Our target is a lipocalin-like domain-containing protein from Bacteroidales.

Target sequence: MMKRTISTLLIAILLPVIAGCTRNDGDIGTWFGSWKLERITIDGLIDEKYQGDIFWQFQSSVFCMRKILPHNEHEERWGTWKELGDNMLQLDFTHTDDSHPDGKDLYTPWPETHITRGITELKVLKLEVDDMRLQYTADDGTLYIYFLNKW

Starting minibinder: QISREELRRAIEEIVRRYKNGEISRREKDYLMQELSDQAWEAAAQEGYSIPERIELIRWIFYTYERLMRELQ

Here is the predicted structure of the unmutated complex.
Amino acid sequence: MMKRTISTLLIAILLPVIAGCTRNDGDIGTWFGSWKLERITIDGLIDEKYQGDIFWQFQSSVFCMRKILPHNEHEERWGTWKELGDNMLQLDFTHTDDSHPDGKDLYTPWPETHITRGITELKVLKLEVDDMRLQYTADDGTLYIYFLNKW
Amino acid sequence: QISREELRRAIEEIVRRYKNGEISRREKDYLMQELSDQAWEAAAQEGYSIPERIELIRWIFYTYERLMRELQ
Repeated sequence: MMKRTISTLLIAILLPVIAGCTRNDGDIGTWFGSWKLERITIDGLIDEKYQGDIFWQFQSSVFCMRKILPHNEHEERWGTWKELGDNMLQLDFTHTDDSHPDGKDLYTPWPETHITRGITELKVLKLEVDDMRLQYTADDGTLYIYFLNKW
Repeated sequence: QISREELRRAIEEIVRRYKNGEISRREKDYLMQELSDQAWEAAAQEGYSIPERIELIRWIFYTYERLMRELQ
């Protein structure tokens, strides 16, 4: 039986911002939002096959790779993320839609990112207001560096 | 369980206040992040699987985007 209720937690969050007072002056931290993946390097060389059409988006514990398609369309691939100690980002692409096993796969990262299903850990080389740089060392030793700008 | 109607109303209020100049872009982003975090945690407490929680956050994000386009 489903009950339709207003969460007291949601109301409690809205009241301080309505009054113009937030704990961090409305600062959401640096991760949250949409980041354009500008370029990828592979062992120090620019990946010329990457088309600059993917955005990495962080919202709550959810991570999204949005690919821009012709005619102002887009498709998304979904996972979760968390910050680990020692300036590490964990991306988790192990999830599946158990209620729709034969449905469209929304949980496999875009292959042009060189990130595959599973757990990927990236070193945070730079995380500033509008500039992010991440490093992923694959199991075979290949070094990927991701250059992202806040969008 | 998690009420989509209540979430939509909360998202709409955040977007409306931003569009009316009552809160800044930074405050709007903070509220959307806090709303999403609370929805994630509430869904966890209600026993939603991770994919179900991802779908909920997807729905929040799409609803927010739609309202940002539609409310003027």

Every structure here is a prediction, and every change in binding is computed rather than measured.

## Ile54 to leucine

We begin with I54L, in the binder's third helix, where Ile54 nestles among the target's Val62, Trp78, Thr80, His95 and Tyr107. The calculation disfavors this variant, so the starting design remains our incumbent, the best so far. Leucine loses Trp78 while keeping the others, which suggests that the branching of the side chain matters here.

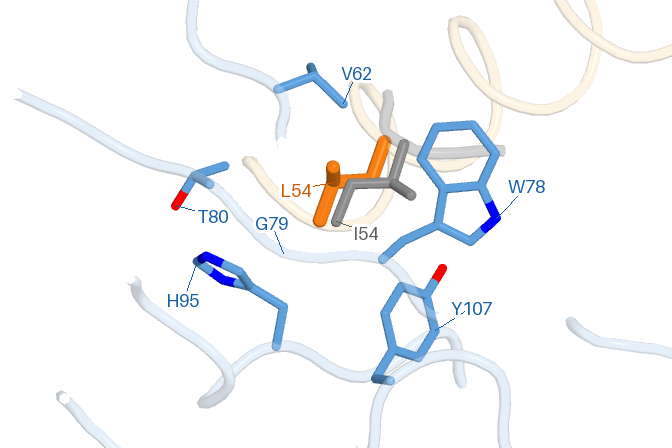
I54L among the target's Val62, Trp78, Thr80, His95 and Tyr107, with the old side chain gray, the new one orange and target residues blue. Here and below, any dashes link polar atoms that lie close in one sampled model; a bond that most other predictions lack is treated as absent in the text.

## Phe61 to asparagine

Along the same helix, F61N replaces a ring lying against the target's Gln57, Gln59 and Arg66. This is expected to hurt. Asparagine makes a hydrogen bond to Gln59, but that apparently cannot make up for the ring's broad packing.

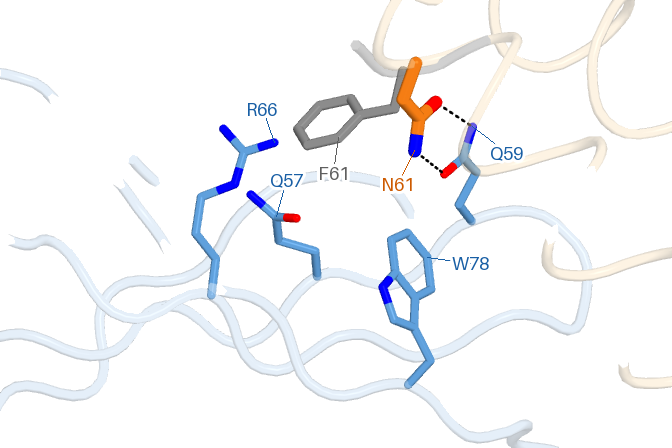
F61N beside the target's Gln57, Gln59 and Arg66.

## Pro51 to alanine

Near the start of that helix, P51A changes a proline resting on the target's loop residues Thr96 and Asp97. The variant is disfavored. Alanine reaches only Asp97, so it probably covers too little of the loop.

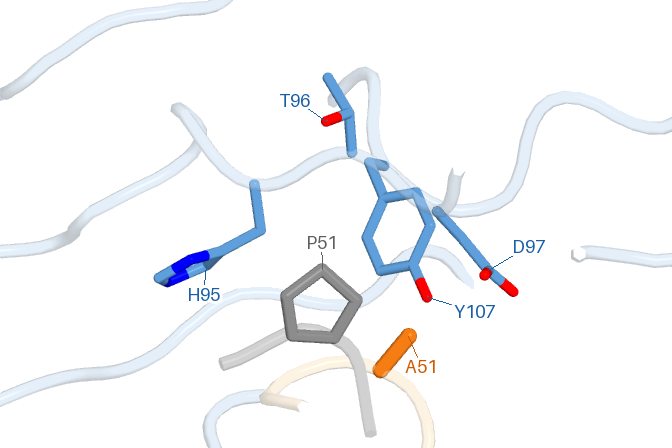
P51A with the target's Thr96 and Asp97.

## Glu65 to tryptophan

Now take E65W, in the third helix, where the binder's Glu65 forms a salt bridge with the target's Arg66. The calculation disfavors it. Tryptophan does pack against the arginine, but without a negative charge it seems a poorer partner.

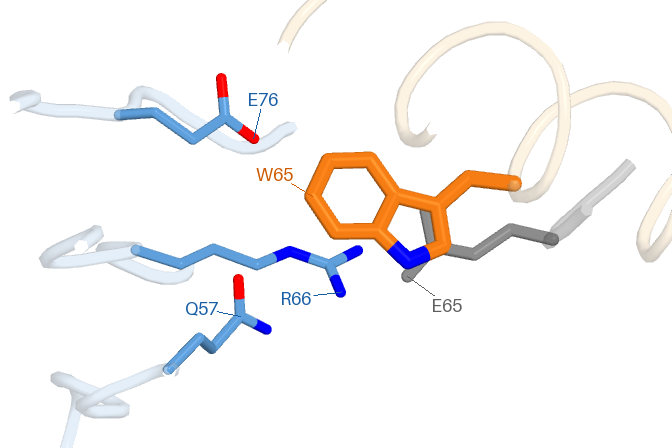
E65W beside the target's Arg66.

## Glu34 to aspartate

In the binder's second helix, E34D shortens a glutamate that just grazes the target's Ile13. The prediction is about level, and we keep the incumbent. Aspartate makes no lasting contact, but there was little to lose. The hydrogen bond from the binder's Glu6 to the target's Ile6 backbone also disappears, as in every variant so far, so it probably explains little.

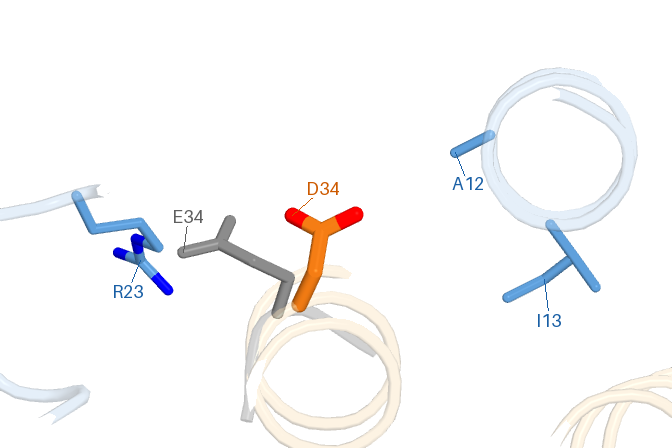
E34D near the target's Ala12 and Ile13.

## Pro51 to isoleucine

With P51I we return to the binder's proline on the target's Thr96 and Asp97. This edit is favored by the calculation, and the variant becomes the incumbent. Isoleucine keeps both contacts and extends to the target's Tyr107. A few contacts elsewhere lapse, but set beside alanine, the result suggests that this spot rewards a larger hydrophobic side chain.

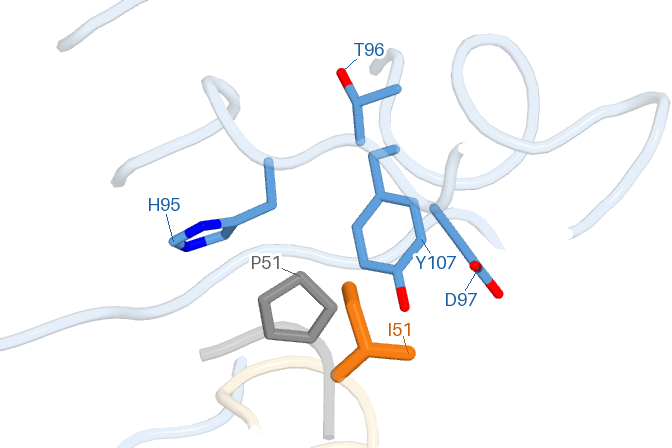
P51I with the target's Thr96, Asp97 and Tyr107.

## Glu34 to aspartate, with Ile51

Here is E34D again, now alongside Ile51, with the binder's glutamate still only brushing the target's Ile13. The calculation is again essentially indifferent, and the edit is left behind. Aspartate skims the target's Ala12 and Ile13, as we might expect at the fringe of an interface.

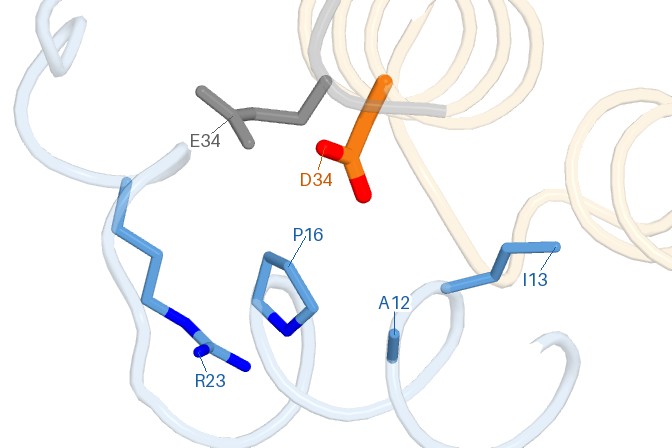
E34D near the target's Ala12, Ile13 and Pro16.

## Glu65 to phenylalanine

E65F puts a nonpolar ring in place of the binder's salt-bridge partner for the target's Arg66. It is strongly disfavored. Phenylalanine makes only glancing contact with the target's Ser34, and the binder's Tyr62 loses its hydrogen bond and packing with the target's Glu76. The likely cost is that neighboring polar interactions go together.

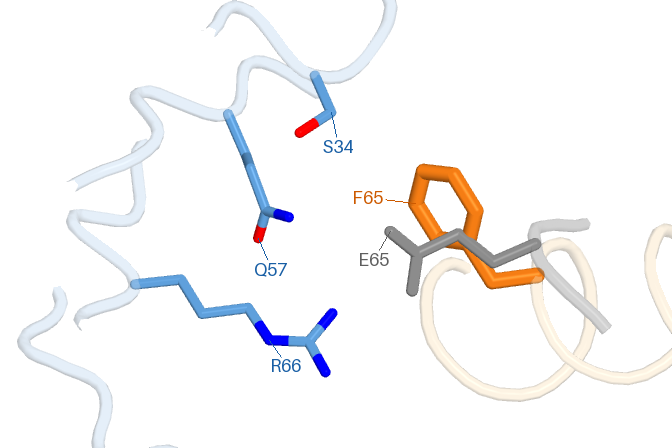
E65F with the target's Ser34, Gln57 and Arg66.

## Glu65 to tyrosine

What about E65Y, which gives that same partner of the target's Arg66 a ring with a hydroxyl? It is expected to hurt. The binder shifts, and the tyrosine merely brushes the target's Gln59. Binder residues Phe61 and Tyr62 stop packing against the target's Gln57 and Glu76, respectively. Every aromatic replacement gives up the salt bridge, which points to charge as what counts.

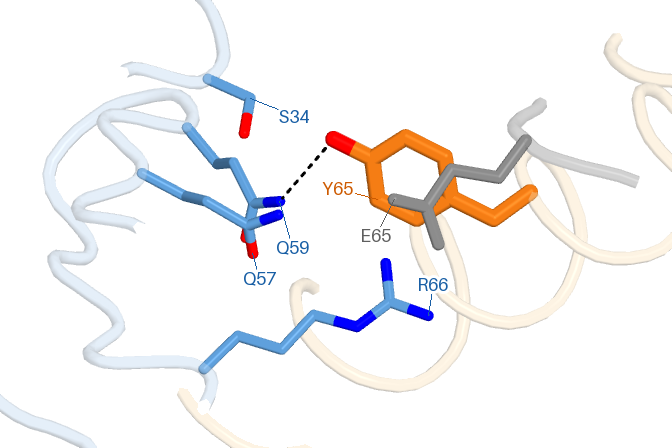
E65Y with the target's Gln57, Gln59 and Arg66.

## Ile2 to glycine

At the binder's N-terminus, I2G removes a side chain that, in the incumbent, leans on the target's Ile6. The calculation sees little difference, so isoleucine stays. Glycine has no stable contact, and the binder settles differently, with its second helix picking up the target's Gly26, Asp27 and Ile28. Those gains may offset the loss, or the original contact may matter little.

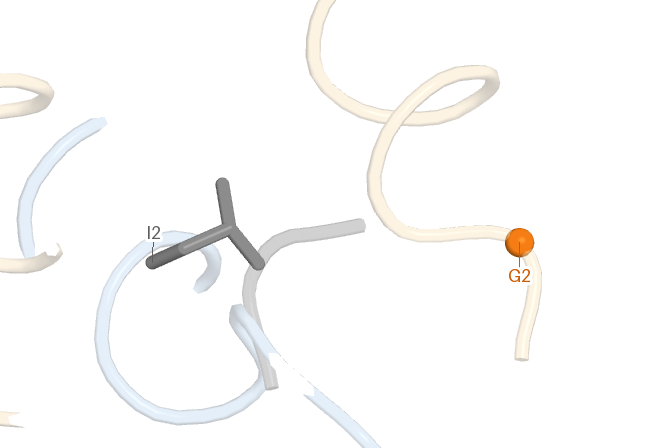
I2G, with the old binder laid onto the new pose and no target residue close enough to draw.

## Arg58 to tyrosine

Back in the third helix, R58Y replaces an arginine that pairs with the target's Glu76 and lies against its Trp78. The calculation disfavors the variant. Tyrosine keeps the Trp78 packing, but the salt bridge goes, as does the hold of the binder's Tyr62 on Glu76. Packing alone appears insufficient here.

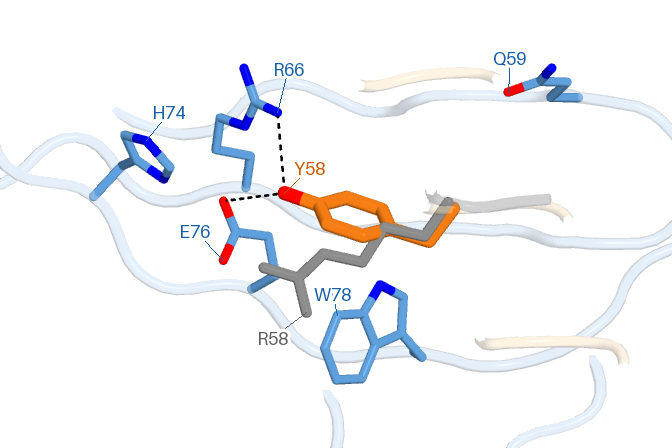
R58Y with the target's Glu76 and Trp78.

## Trp40 to histidine

In the second helix, W40H changes a tryptophan covering the target's Ser61 and Val62. We expect this to hurt, according to the model. Histidine hardly reaches the target's Ser60 and Ser61, and the binder's Ile54 loses the target's Thr80. The smaller, more polar ring probably leaves this patch underfilled.

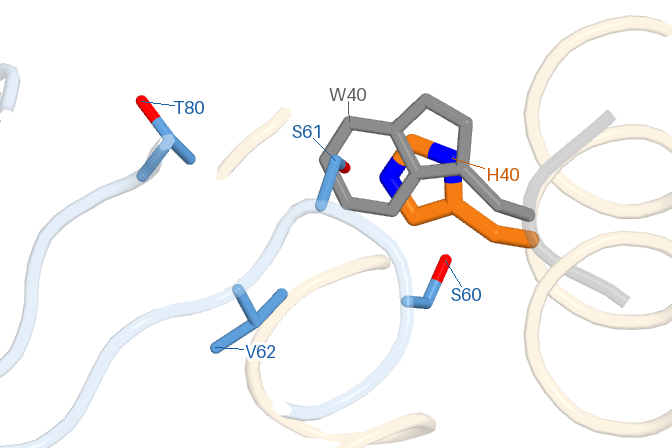
W40H with the target's Ser60, Ser61, Val62 and Thr80.

## Gln45 to alanine

Further along that helix comes Q45A, at a glutamine linked to the target's Arg4 by a hydrogen bond involving the backbone. The computed outcome is about the same, and the incumbent stands. Alanine holds no regular contact, so this link seems dispensable.

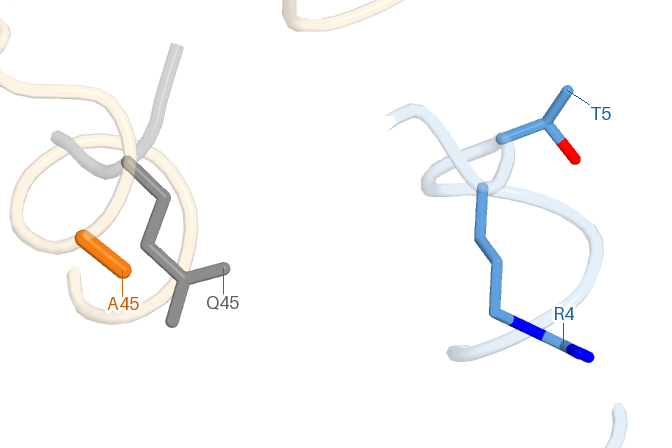
Q45A near the target's Arg4 and Thr5.

## Tyr64 to asparagine

Y64N removes a ring in the binder's third helix that rests on the target's Phe32. It is expected neither to help nor to hurt appreciably, and we keep tyrosine. Asparagine loses that contact, while new ones appear elsewhere, including a hydrogen bond from the binder's Glu27 to the target's Thr22. These may compensate.

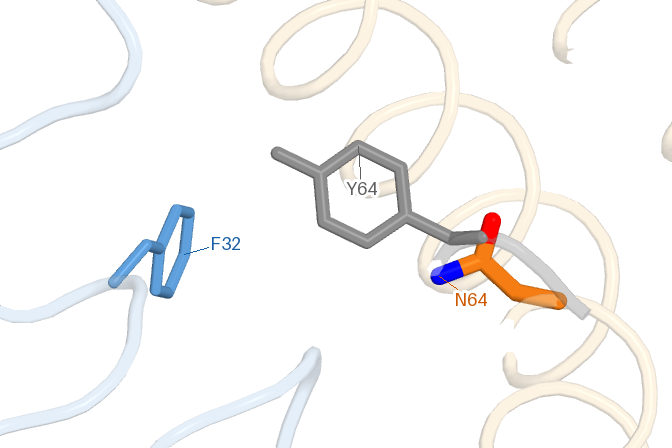
Y64N beside the target's Phe32.

## Arg58 to glutamate

R58E reverses the charge of the binder's arginine that touches the target's Glu76 and Trp78. This is expected to hurt a great deal. Glutamate still packs on Trp78, but the salt bridge is gone, and the binder's Tyr62 no longer packs against Glu76. Putting one acid near another plausibly explains why it fares worse than tyrosine did.

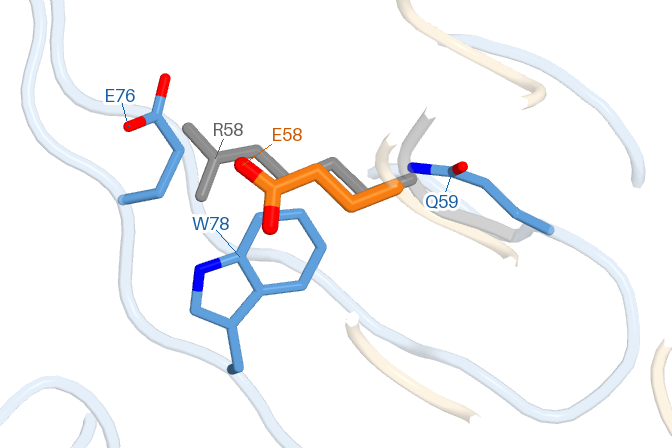
R58E with the target's Gln59, Glu76 and Trp78.

## Glu41 to aspartate

E41D shortens a glutamate in the binder's second helix that has no consistent contact with the target. The calculation strongly favors this variant, which becomes the incumbent and retains Ile51. Aspartate has no consistent contact either, so the contacts do not explain the gain. An indirect effect on the helix is possible, but that is a guess.

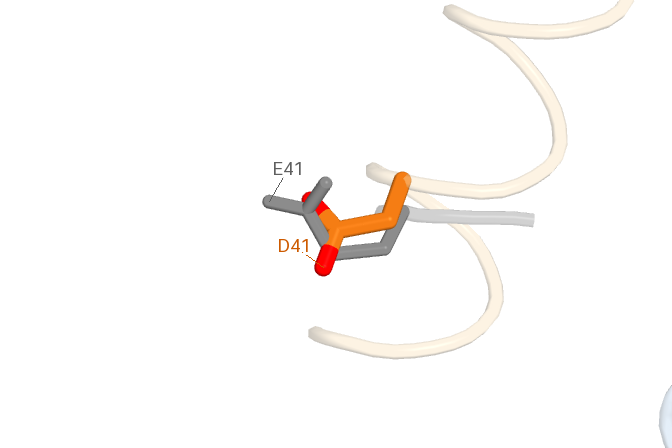
E41D, with no target residue close enough to draw.

## Ile57 to phenylalanine

Next is I57F, in the third helix. The binder's Ile57 fits against the target's Gln59, Ser60 and Val62, with a backbone hydrogen bond to Gln59. The edit is heavily disfavored. Phenylalanine reaches the target's Trp78, but loses Ser60 and the hydrogen bond, and the binder moves, taking its Ile54 off Val62. The ring is probably too bulky for this snug site.

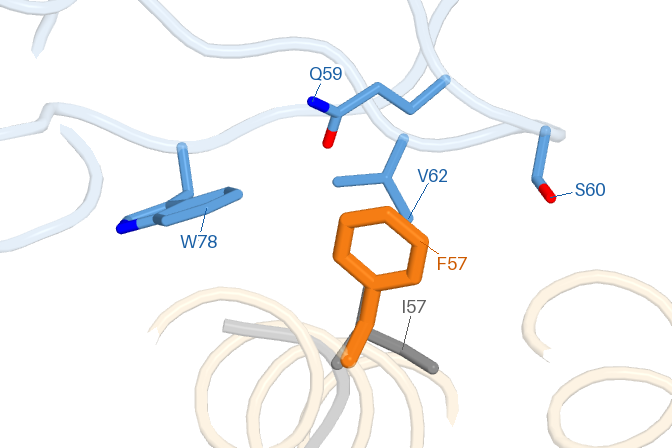
I57F among the target's Gln59, Ser60, Val62 and Trp78.

## Trp59 to valine

W59V shrinks a tryptophan in the binder's third helix that makes no sustained contact with the target. It is expected to hurt badly. Valine makes none either, yet the binder's Arg58 loses the target's Gln57 and Cys64, and its Arg26 loses a hydrogen bond to the target's Asp25 backbone. Perhaps the tryptophan supports the binder's own fold and so positions other residues.

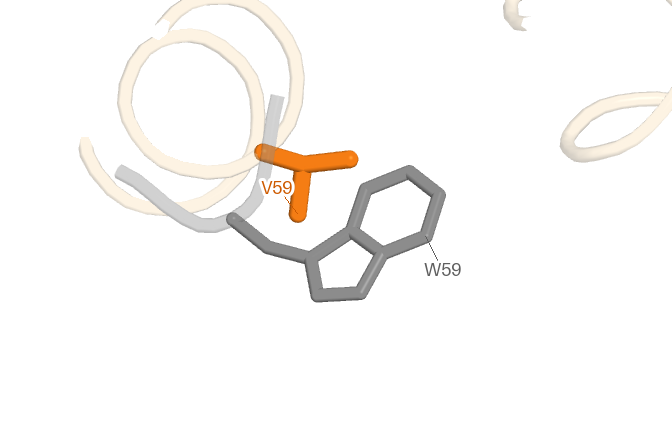
W59V, with no target residue close enough to draw.

## What this target wants

The best design carries P51I and E41D, and the calculation strongly favors it over the start, with a confidently predicted interface.

Final minibinder: QISREELRRAIEEIVRRYKNGEISRREKDYLMQELSDQAWDAAAQEGYSIIERIELIRWIFYTYERLMRELQ

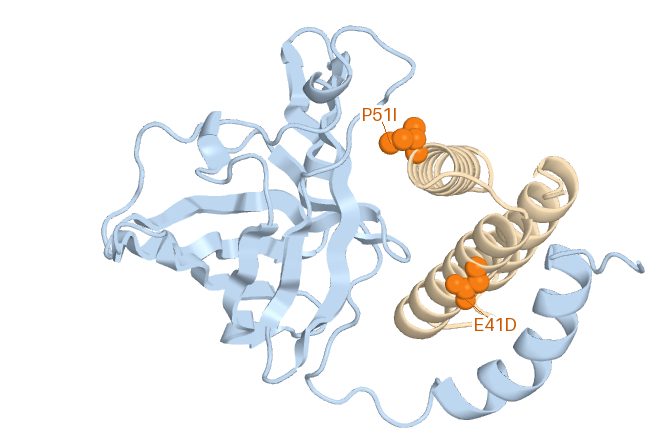
The whole final complex, with the target pale blue, the binder pale orange and the side chains that differ from the start as orange spheres.

So what do the predictions favor? Much of the interface rests on the binder's third helix. They favor isoleucine at 51, reaching the target's Tyr107, and at 54 and 57, fitted around its Val62. They prefer large rings at binder positions 40 and 61, covering the target's Ser61 and Val62 and its Gln57 and Gln59, respectively. They also favor complementary charges: the binder's Arg58 with the target's Glu76, and the binder's Glu65 with the target's Arg66.

Away from direct contact, the predictions prefer Asp41 and Trp59 in the binder, for reasons that remain uncertain. Binder positions 2, 34, 45 and 64 look tolerant of the edits tried. What the calculation warns against is trading a salt bridge for a ring, placing an acid at 58, crowding 57, reshaping 54, or shrinking the side chains at 40, 51, 59 and 61.